A minibinder against a Bacteroidota pentapeptide repeat-containing protein

The binder covers a patch of short strands and adjoining loops that spans several repeats of a pentapeptide repeat-containing protein from Bacteroidota. This surface mixes charged side chains with exposed hydrophobic ones, and a helical minibinder of 90 residues meets it mainly through helices 1 and 3. All structures and outcomes here are computed, and none has been checked by experiment.

Target sequence: MKANTSDTYFEGRVFTGKDLSEQPLASGEYENCRFTGGNLSESDLSGITFTSCRFEGCDLSMAKLRNTAIRETTFVECKLLGLHFEDCNPFLFGANFTSCDLSMASFFRCKLKGASLINCRLHEVDFTEADLQTVIFKGSDLSGATFDTTNLSGADFSDAIGYIIDPVKNKIAKARFSSDGLAGLLTGFKIVVEG

Starting binder: MKRKVSEDKFRQFRRYLYQAIKAKNEEERQKILENIKELLKDMDKEDLEAVKEEMEDYMEDFREYNPDDPELEEVLEEIKELIEEALRRR

In silico complex, binder last:
């Protein structure tokens, strides 16, 4: 009989790092809430719904996201290491990231059409089979990120670095690349790039 | 790359969709459905086809998330029909 935690609803609240260090984040629904400076690393966020929320300066590294709903939610200056976003509830999944560290995270088969991943560290992120149409990667470091069977149509890689993307295995029509990043599209041809 | 105006319309469509799903009564839901109908009138055929594809993706995700919610299914089907009707008028 733990149903009362599923009935918890917060709207328009601000949760600070002190608030989050004193009490675990209650299971339930959070709408239009802000989370600032909190350490939620390794937290069990399973089944929680975040709608139109904003995480600022938070650490959610290695948190559990089983059936976590993330909808119209923004992460700014967050540590999001090793998160498995494919474990989220897929219905209306929508997230934007600015200046976040998402290293080792996975967006396997996630739908992120139109999302922003701006100025992020995306080291070794798995985007296999993701829908990343028109996603903005501006300023992000994609070293070691995996793109396989990924829809990158119209994606913006301006000022992004470190990407290796096989044009045969991925959809890249109308994607934007800087000229100094083009070698990352040719790696599958095993050419030697001098310079 | 899609024009910024089209992206704004898609964003507004998603917001209305969320509102319709969360509507607390039939009167509120009908107001939101009318807003969706008006938004769809401002879209050209290409935008409407993109919204139709998005709606089909949402319905696939709905079946994975909660297949035993007939009230929500009815709301999603109503929105899908509004999109199809708007396409038929093009």
């Amino acid at each position: 009989m733990k149903a009362n935690t599923s009935d918890t609803y917060f709207e328009g609240r601000v949760f600070t790092g002190k608030d989050l260090s004193e009490q675990p984040l209650a299971s339930g629904e959070y709408e239009n809430c802000r989370f600032t400076g909190g350490n939620l690393s390794e937290s069990d966020l399973s089944g929680i719904t975040f709608t139109s929320c904003r995480f600022e300066g938070c650490d959610l590294s290695m948190a559990k996201l089983r059936n976590t709903a993330i909808r119209e939610t923004t992460f700014v200056e967050c540590k999001l290491l090793g998160l498995h976003f494919e474990d989220c509830n897929p219905f209306l999944f929508g997230a934007n990231f600015t200046s976040c560290d998402l290293s080792m995270a996975s967006f396997f088969r996630c739908k992120l059409k139109g999302a922003s991943l701006i100025n992020c560290r995306l080291h070794e992120v798995d985007f296999t089979e993701a829908d990343l149409q028109t996603v903005i990667f501006k300023g992000s470091d994609l070293s070691g990120a995996t793109f396989d069977t990924t829809n990158l149509s119209g994606a913006d890689f301006s000022d992004a670095i470190g990407y290796i993307i096989d044009p045969v295995k991925n959809k890249i029509a109308k994607a934007r690349f800087s000229s100094d990043g083009l070698a990352g599209l040719l790696t599958g041809f095993k050419i030697v790039v001098e310079g | 790359m899609k024009r910024k105006v089209s992206e704004d319309k898609f964003r507004q469509f998603r917001r209305y969709l969320y509102q319709a799903i969360k509507a607390k009564n039939e009167e509120e839901r009908q107001k939101i459905l009318e807003n969706i109908k008006e938004l769809l009138k401002d879209m050209d055929k290409e935008d409407l086809e993109a919204v139709k594809e998005e709606m089909e993706d949402y319905m696939e995700d709905f079946r994975e998330y909660n297949p035993d919610d007939p009230e929500l299914e009815e709301v999603l089907e109503e929105i899908k029909e509004l999109i199809e009707e708007a396409l038929r008028r093009r």

Every mutation is in the binder. Each step is made on the running best, initially the starting design, and compared with it.

1. p.Tyr18Trp + p.Tyr58Trp enlarges two aromatic residues: Tyr18 in helix 1, which rests on target Thr51, and Tyr58 in helix 3, which rests on target Leu92. The variant ranks lower and is dropped. It cannot be placed reliably on the target, so the new contacts are unknown. The indole rings may be too bulky, but neither can be blamed individually.

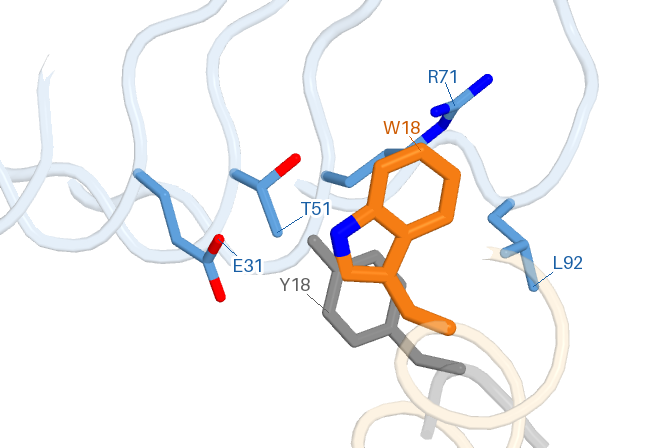
The p.Tyr18Trp site with target Glu31, Thr51, Arg71 and Leu92; in close-ups the old side chain is gray, the new one orange and target residues blue. These views use one predicted model apiece and draw its polar contacts as dashes; the description keeps to bonds found in a majority of the models.

2. p.Tyr18Ile trades the ring lying against target Thr51 for a branched aliphatic side chain. This is predicted to strengthen binding, and the variant becomes the running best. Ile18 sits against target Glu72 instead. A compact side chain probably fits this spot more easily, and it can meet the carbon portion of the glutamate.

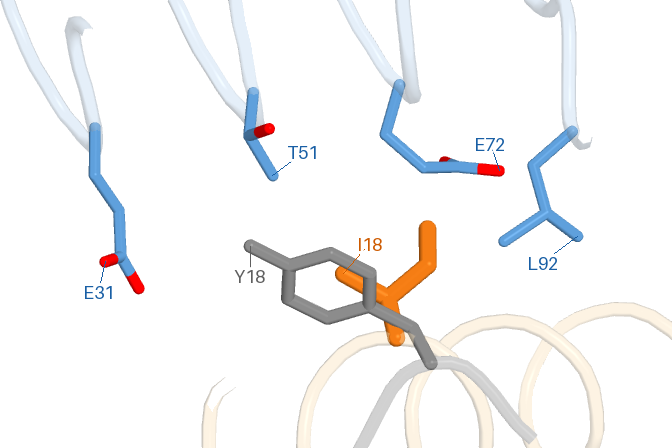
The p.Tyr18Ile site with target Glu31, Thr51, Glu72 and Leu92.

3. p.Asp61Ser removes a helix 3 carboxylate that lies against target Pro90 and Phe91 and forms a salt bridge with target Lys111. The predicted effect is strongly negative, and Asp61 stays. No dependable binding mode emerges. Serine is shorter and uncharged, so the likely cost is the pairing with the lysine, perhaps along with the fit against the loop.

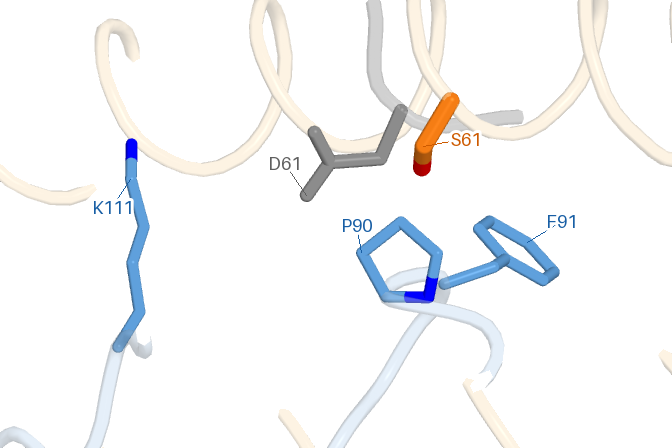
The p.Asp61Ser site with target Pro90, Phe91 and Lys111.

4. p.Arg14Gln alters a helix 1 residue that only grazes target Lys113. By the model, the variant is less likely to bind, and it is set aside. Gln14 brushes target Leu92 and Phe93, binder Arg11 gains a hydrogen bond to the backbone of target Gly114, and binder Arg3 moves away from the like charge of target Lys174. These changes look harmless and do not explain the drop.

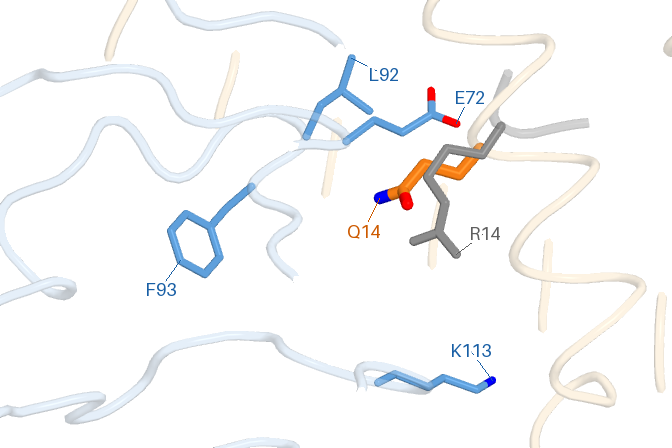
The p.Arg14Gln site with target Glu72, Leu92, Phe93 and Lys113.

5. p.Asp61Ala + p.Tyr65Trp changes two helix 3 residues that touch target Pro90, with Asp61 also meeting target Phe91 and Lys111. The pair ranks far lower and is discarded. The position of the binder becomes uncertain. As in step 3, losing the carboxylate could account for this, which leaves the effect of Trp65 unknown.

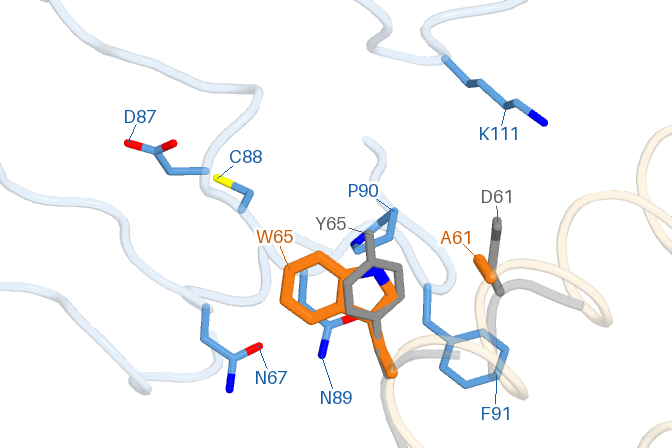
The p.Asp61Ala + p.Tyr65Trp sites with target Asn67, Asp87, Cys88, Asn89, Pro90, Phe91 and Lys111.

6. p.Lys22Arg + p.Tyr58Phe makes two conservative swaps. Lys22 in helix 1 forms a salt bridge with target Glu29, and Tyr58 leans on target Leu92. Together the mutations are predicted to weaken binding severely, and neither is kept. The model finds no convincing arrangement of the complex. Although charge and ring are both preserved, the broader guanidinium or the missing hydroxyl may matter; this step cannot distinguish them.

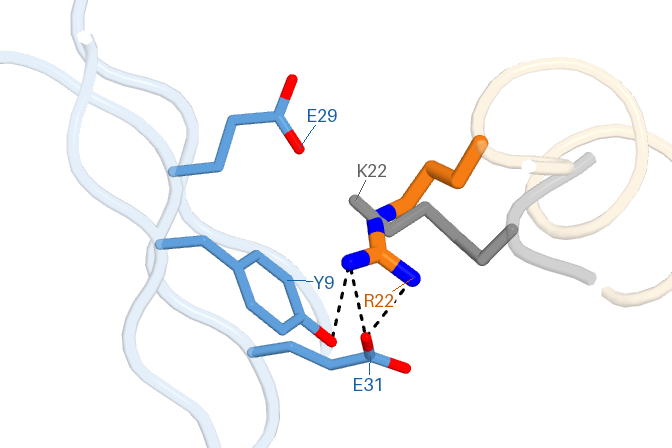
The p.Lys22Arg site with target Tyr9, Glu29 and Glu31.

7. p.Arg15Glu + p.Glu54Ile reverses the charge of a helix 1 residue in faint contact with target Glu72 and removes a helix 3 salt bridge to target Lys113. The combination is predicted to be deleterious and is dropped. Glu15 puts a negative charge near target Glu72, while Ile54 finds no lasting partner. Binder Lys22 also trades its bridge with target Glu29 for contact with target Glu31. Repulsion is a plausible cause, though the lost bridges may contribute.

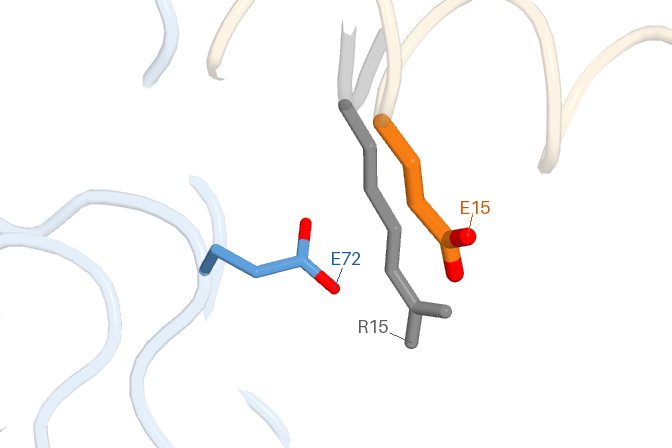
The p.Arg15Glu site with target Glu72.

8. p.Ile18Phe puts a ring back where isoleucine meets target Glu72. The variant ranks lower, so Ile18 remains. Phe18 still reaches that glutamate, but the salt bridges from binder Lys22 to target Glu29 and from binder Glu54 to target Lys113 disappear. The larger side chain may shift how the binder sits, consistent with isoleucine also outranking tyrosine here.

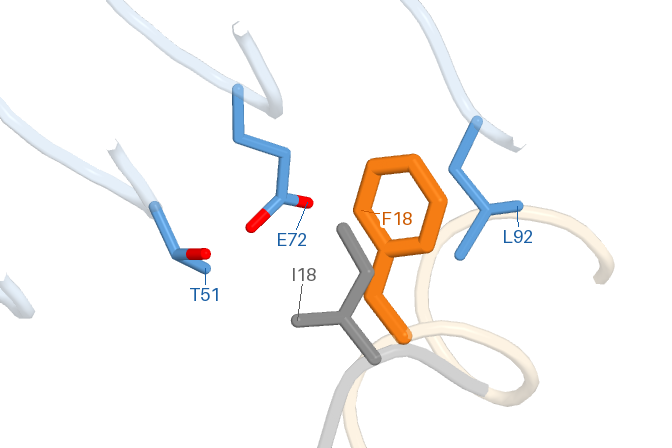
The p.Ile18Phe site with target Thr51, Glu72 and Leu92.

9. p.Arg11Gln + p.Arg15Ser replaces two helix 1 arginines with neutral polar residues. Arg11 has no stable partner, and Arg15 only skims target Glu72. The predicted effect is positive, and both mutations enter the running best. Ser15 hydrogen-bonds to target Glu72, and Gln11 lightly touches target Lys113 and Gly114. Binder Lys22 gives up its bridge with target Glu29 and settles against target Glu31 and Thr51. Shorter side chains may let the helix seat better, though the credit cannot be divided.

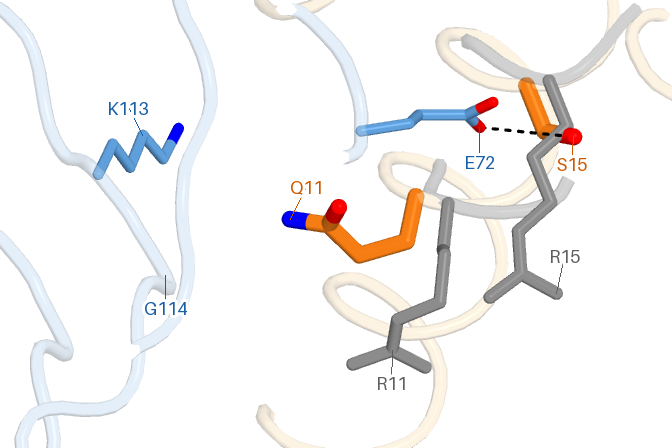
The p.Arg11Gln + p.Arg15Ser sites with target Glu72, Lys113 and Gly114.

10. p.Asn66Glu lengthens and charges a residue in the loop after helix 3 that hydrogen-bonds to target Asn89. The variant is more likely to bind, by the model, and is carried forward. Glu66 keeps that bond, adds a salt bridge with target Arg71 and lies against target Phe91, which binder Ile21 now also contacts. The added reach probably lets one side chain serve both polar and hydrophobic neighbors.

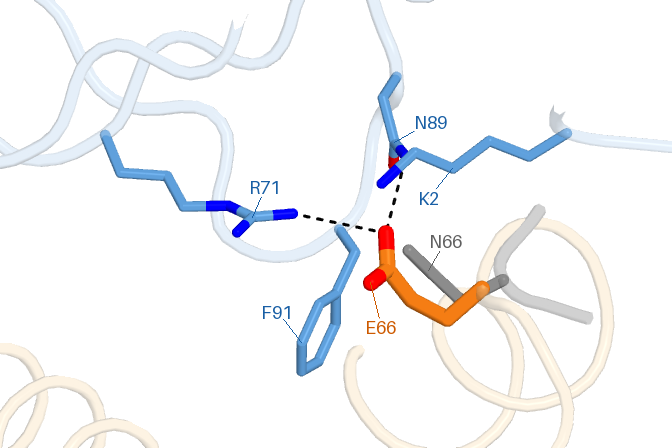
The p.Asn66Glu site with target Lys2, Arg71, Asn89 and Phe91.

11. p.Glu7Ser + p.Leu82Val shortens Glu7 in helix 1, which hydrogen-bonds to target Thr134, and Leu82 in helix 4, which does not engage the target. This is predicted to weaken binding, and the running best stands. Ser7 touches target Gly114 but lacks the hydrogen bond, Val82 stays off the interface, and binder Glu54 comes near the like charge of target Asp131. The lost bond may matter, as may altered packing within the binder.

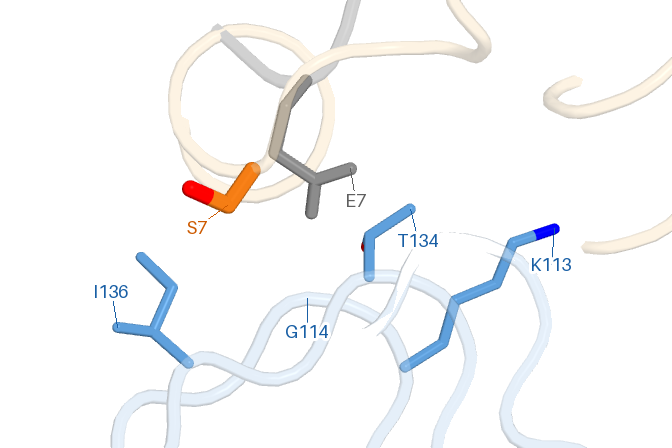
The p.Glu7Ser site with target Lys113, Gly114, Thr134 and Ile136.

12. p.Tyr58Ser + p.Glu64Arg removes the ring resting on target Leu92 and reverses a helix 3 charge that has no regular target partner. The pair ranks higher and becomes the running best. Ser58 lies against target Phe91, Arg64 makes no persistent contact, and the bridge from binder Glu54 to target Lys113 is lost. A small residue at 58 may make room for the hydrophobic loop of the target, but an indirect benefit from Arg64 cannot be excluded.

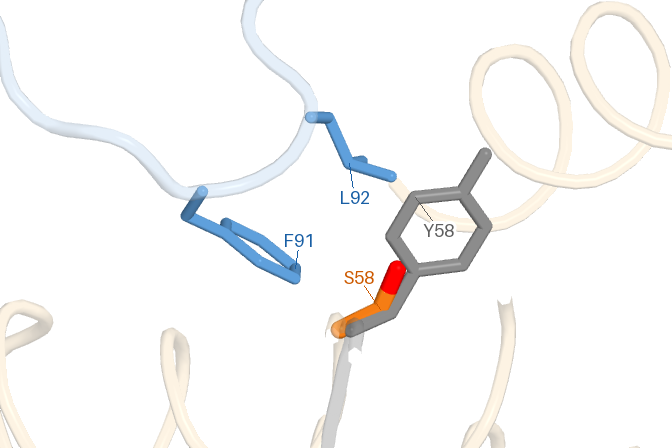
The p.Tyr58Ser site with target Phe91 and Leu92.

13. p.Lys24Tyr + p.Phe62Ile replaces a loop lysine that pairs with target Glu11 and a helix 3 ring that sits against target Phe91. The predicted effect is large and negative, and both are discarded. Tyr24 has no stable partner, while Ile62 still touches target Phe91. Binder Glu66 loses target Arg71 and Phe91, and binder Lys22 loses target Thr51. Either the missing charge or the loss of ring-to-ring packing could unsettle these neighbors.

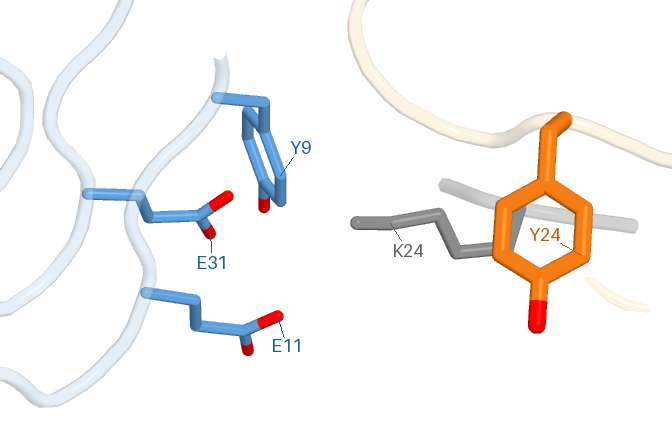
The p.Lys24Tyr site with target Tyr9, Glu11 and Glu31.

14. p.Phe10Val + p.Ile18Arg changes two hydrophobic helix 1 residues: Phe10 lies along target Lys113, and Ile18 against target Glu72 and Leu92. The variant is far less likely to bind, by the model, and is dropped. Arg18 forms a salt bridge with target Glu72 but leaves Leu92, and Val10 falls out of contact. Binder Arg14 loses its hydrogen bonds to the backbone of target Leu92 and Phe93, as does binder Ser15 to target Glu72. The new ion pair apparently cannot offset the lost packing and hydrogen bonds.

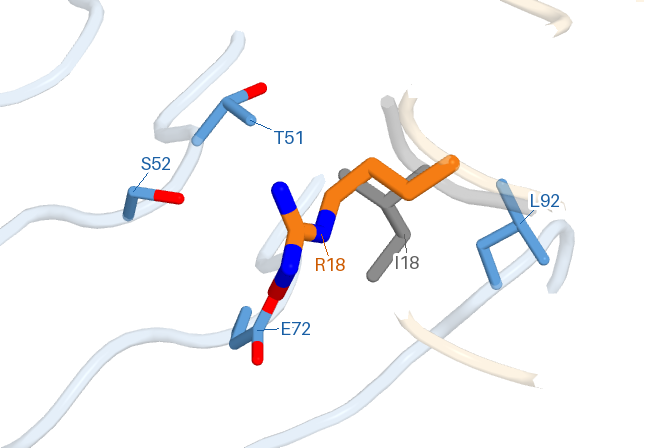
The p.Ile18Arg site with target Thr51, Ser52, Glu72 and Leu92.

15. p.Arg3Phe + p.Glu66Tyr introduces two aromatics. Arg3 in helix 1 touches target Gly154 and hydrogen-bonds to its backbone, while Glu66 engages target Arg71, Asn89 and Phe91. The pair is predicted to be neutral and is not adopted. Phe3 loses contact, but Tyr66 hydrogen-bonds to target Arg71 and Asn89 and rests against Asn89 and Phe91. Binder Lys22 regains target Glu29 and leaves Thr51. A long polar side chain at 66 may suffice without charge, although opposing effects could be cancelling.

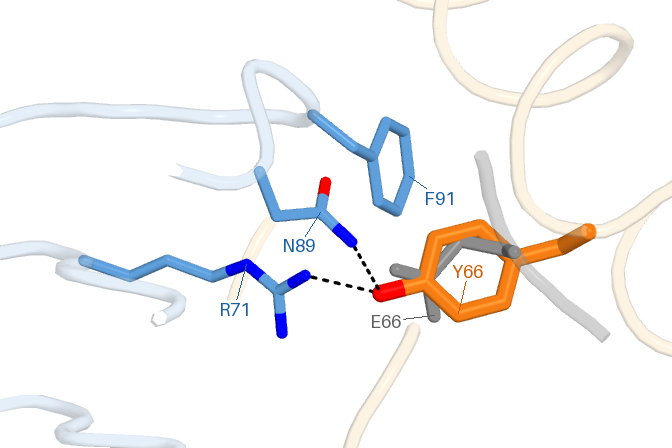
The p.Glu66Tyr site with target Arg71, Asn89 and Phe91.

16. p.Glu66Asp keeps the charge but takes one methylene from the side chain linking target Arg71, Asn89 and Phe91. The mutation is predicted to be deleterious, so Glu66 stays. Asp66 makes only glancing contact with these residues. Since the similarly short asparagine also ranks below glutamate, reach seems essential to the benefit at this position.

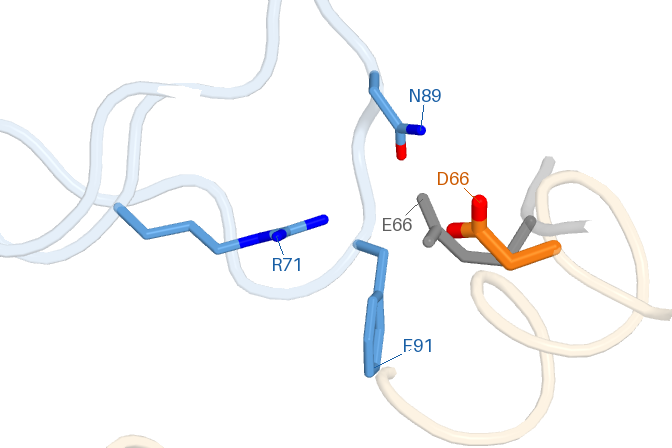
The p.Glu66Asp site with target Arg71, Asn89 and Phe91.

17. p.Lys37Arg exchanges basic residues in helix 2, at a position with no sustained target contact. The variant ranks about the same, and the running best is unchanged. Arg37 also stays clear of the target, so preserving the charge away from the interface probably disturbs little.

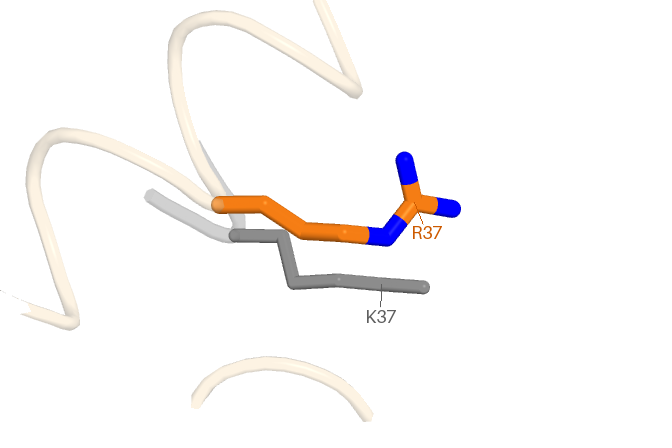
The p.Lys37Arg site, with no target residue near enough to be drawn.

18. p.Arg14Gln returns in a setting where Arg14 hydrogen-bonds to the backbone of target Leu92 and Phe93. This time it is predicted to be neutral, and Arg14 is retained. Gln14 only grazes target Lys113, and binder Glu7 loses its bond to target Thr134. However, binder Gln11 gains a hydrogen bond to the backbone of target Gly114, and binder Ile18 reaches target Arg71. These gains may balance the losses, and the contrast with step 4 suggests that the effect depends on surrounding residues.

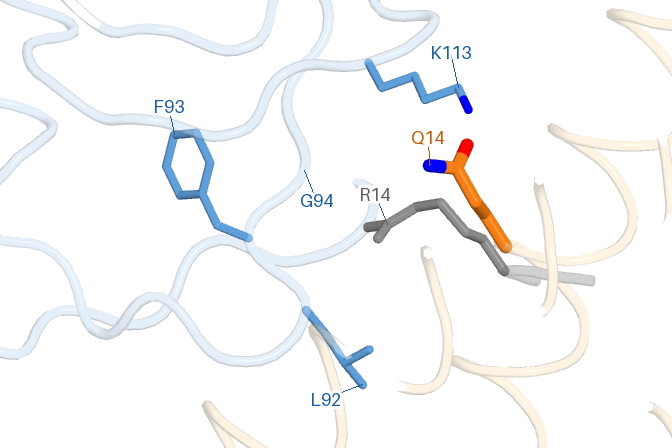
The p.Arg14Gln site with target Leu92, Phe93, Gly94 and Lys113.

The overall best is the design from step 12, carrying p.Arg11Gln + p.Arg15Ser + p.Tyr18Ile + p.Tyr58Ser + p.Glu64Arg + p.Asn66Glu. It ranks far higher than the start, and its interface is predicted with confidence.

Final binder: MKRKVSEDKFQQFRSYLIQAIKAKNEEERQKILENIKELLKDMDKEDLEAVKEEMEDSMEDFRRYEPDDPELEEVLEEIKELIEEALRRR

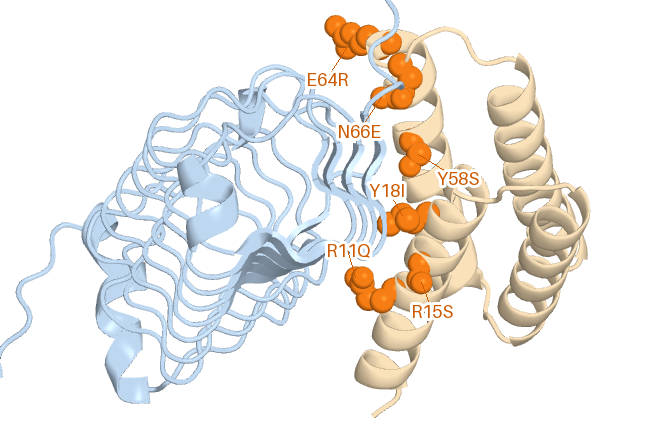
The whole final complex, with the target pale blue, the binder pale orange and side chains that differ from the start as orange spheres.

The predictions favor a binder that closely surrounds target Phe91 and Leu92. Hydrophobic Leu17, Ile18, Ile21, Phe62 and Leu76 supply much of this packing, with Tyr65 against target Pro90. Position 18 does best with a compact aliphatic side chain, and a small residue at 58 is favored, although it is tested only alongside Arg64.

Around this center, the predictions favor polar groups with suitable reach. The clearest cases are aspartate at binder position 61, facing target Lys111, and glutamate at 66, spanning target Arg71, Asn89 and Phe91, where tyrosine may also serve. Evidence from paired mutations supports neutral Gln11 and Ser15, the latter bonded to target Glu72. It also supports keeping binder Lys22 and Lys24 opposite target Glu31 and Glu11, and binder Glu7 and Phe10 beside target Lys113.

The predictions argue against removing the carboxylate at 61, shortening the side chain at 66 or putting an aromatic ring at 18. Less certainly, they disfavor an acid at 15 and trading hydrophobic packing at 18 for a salt bridge.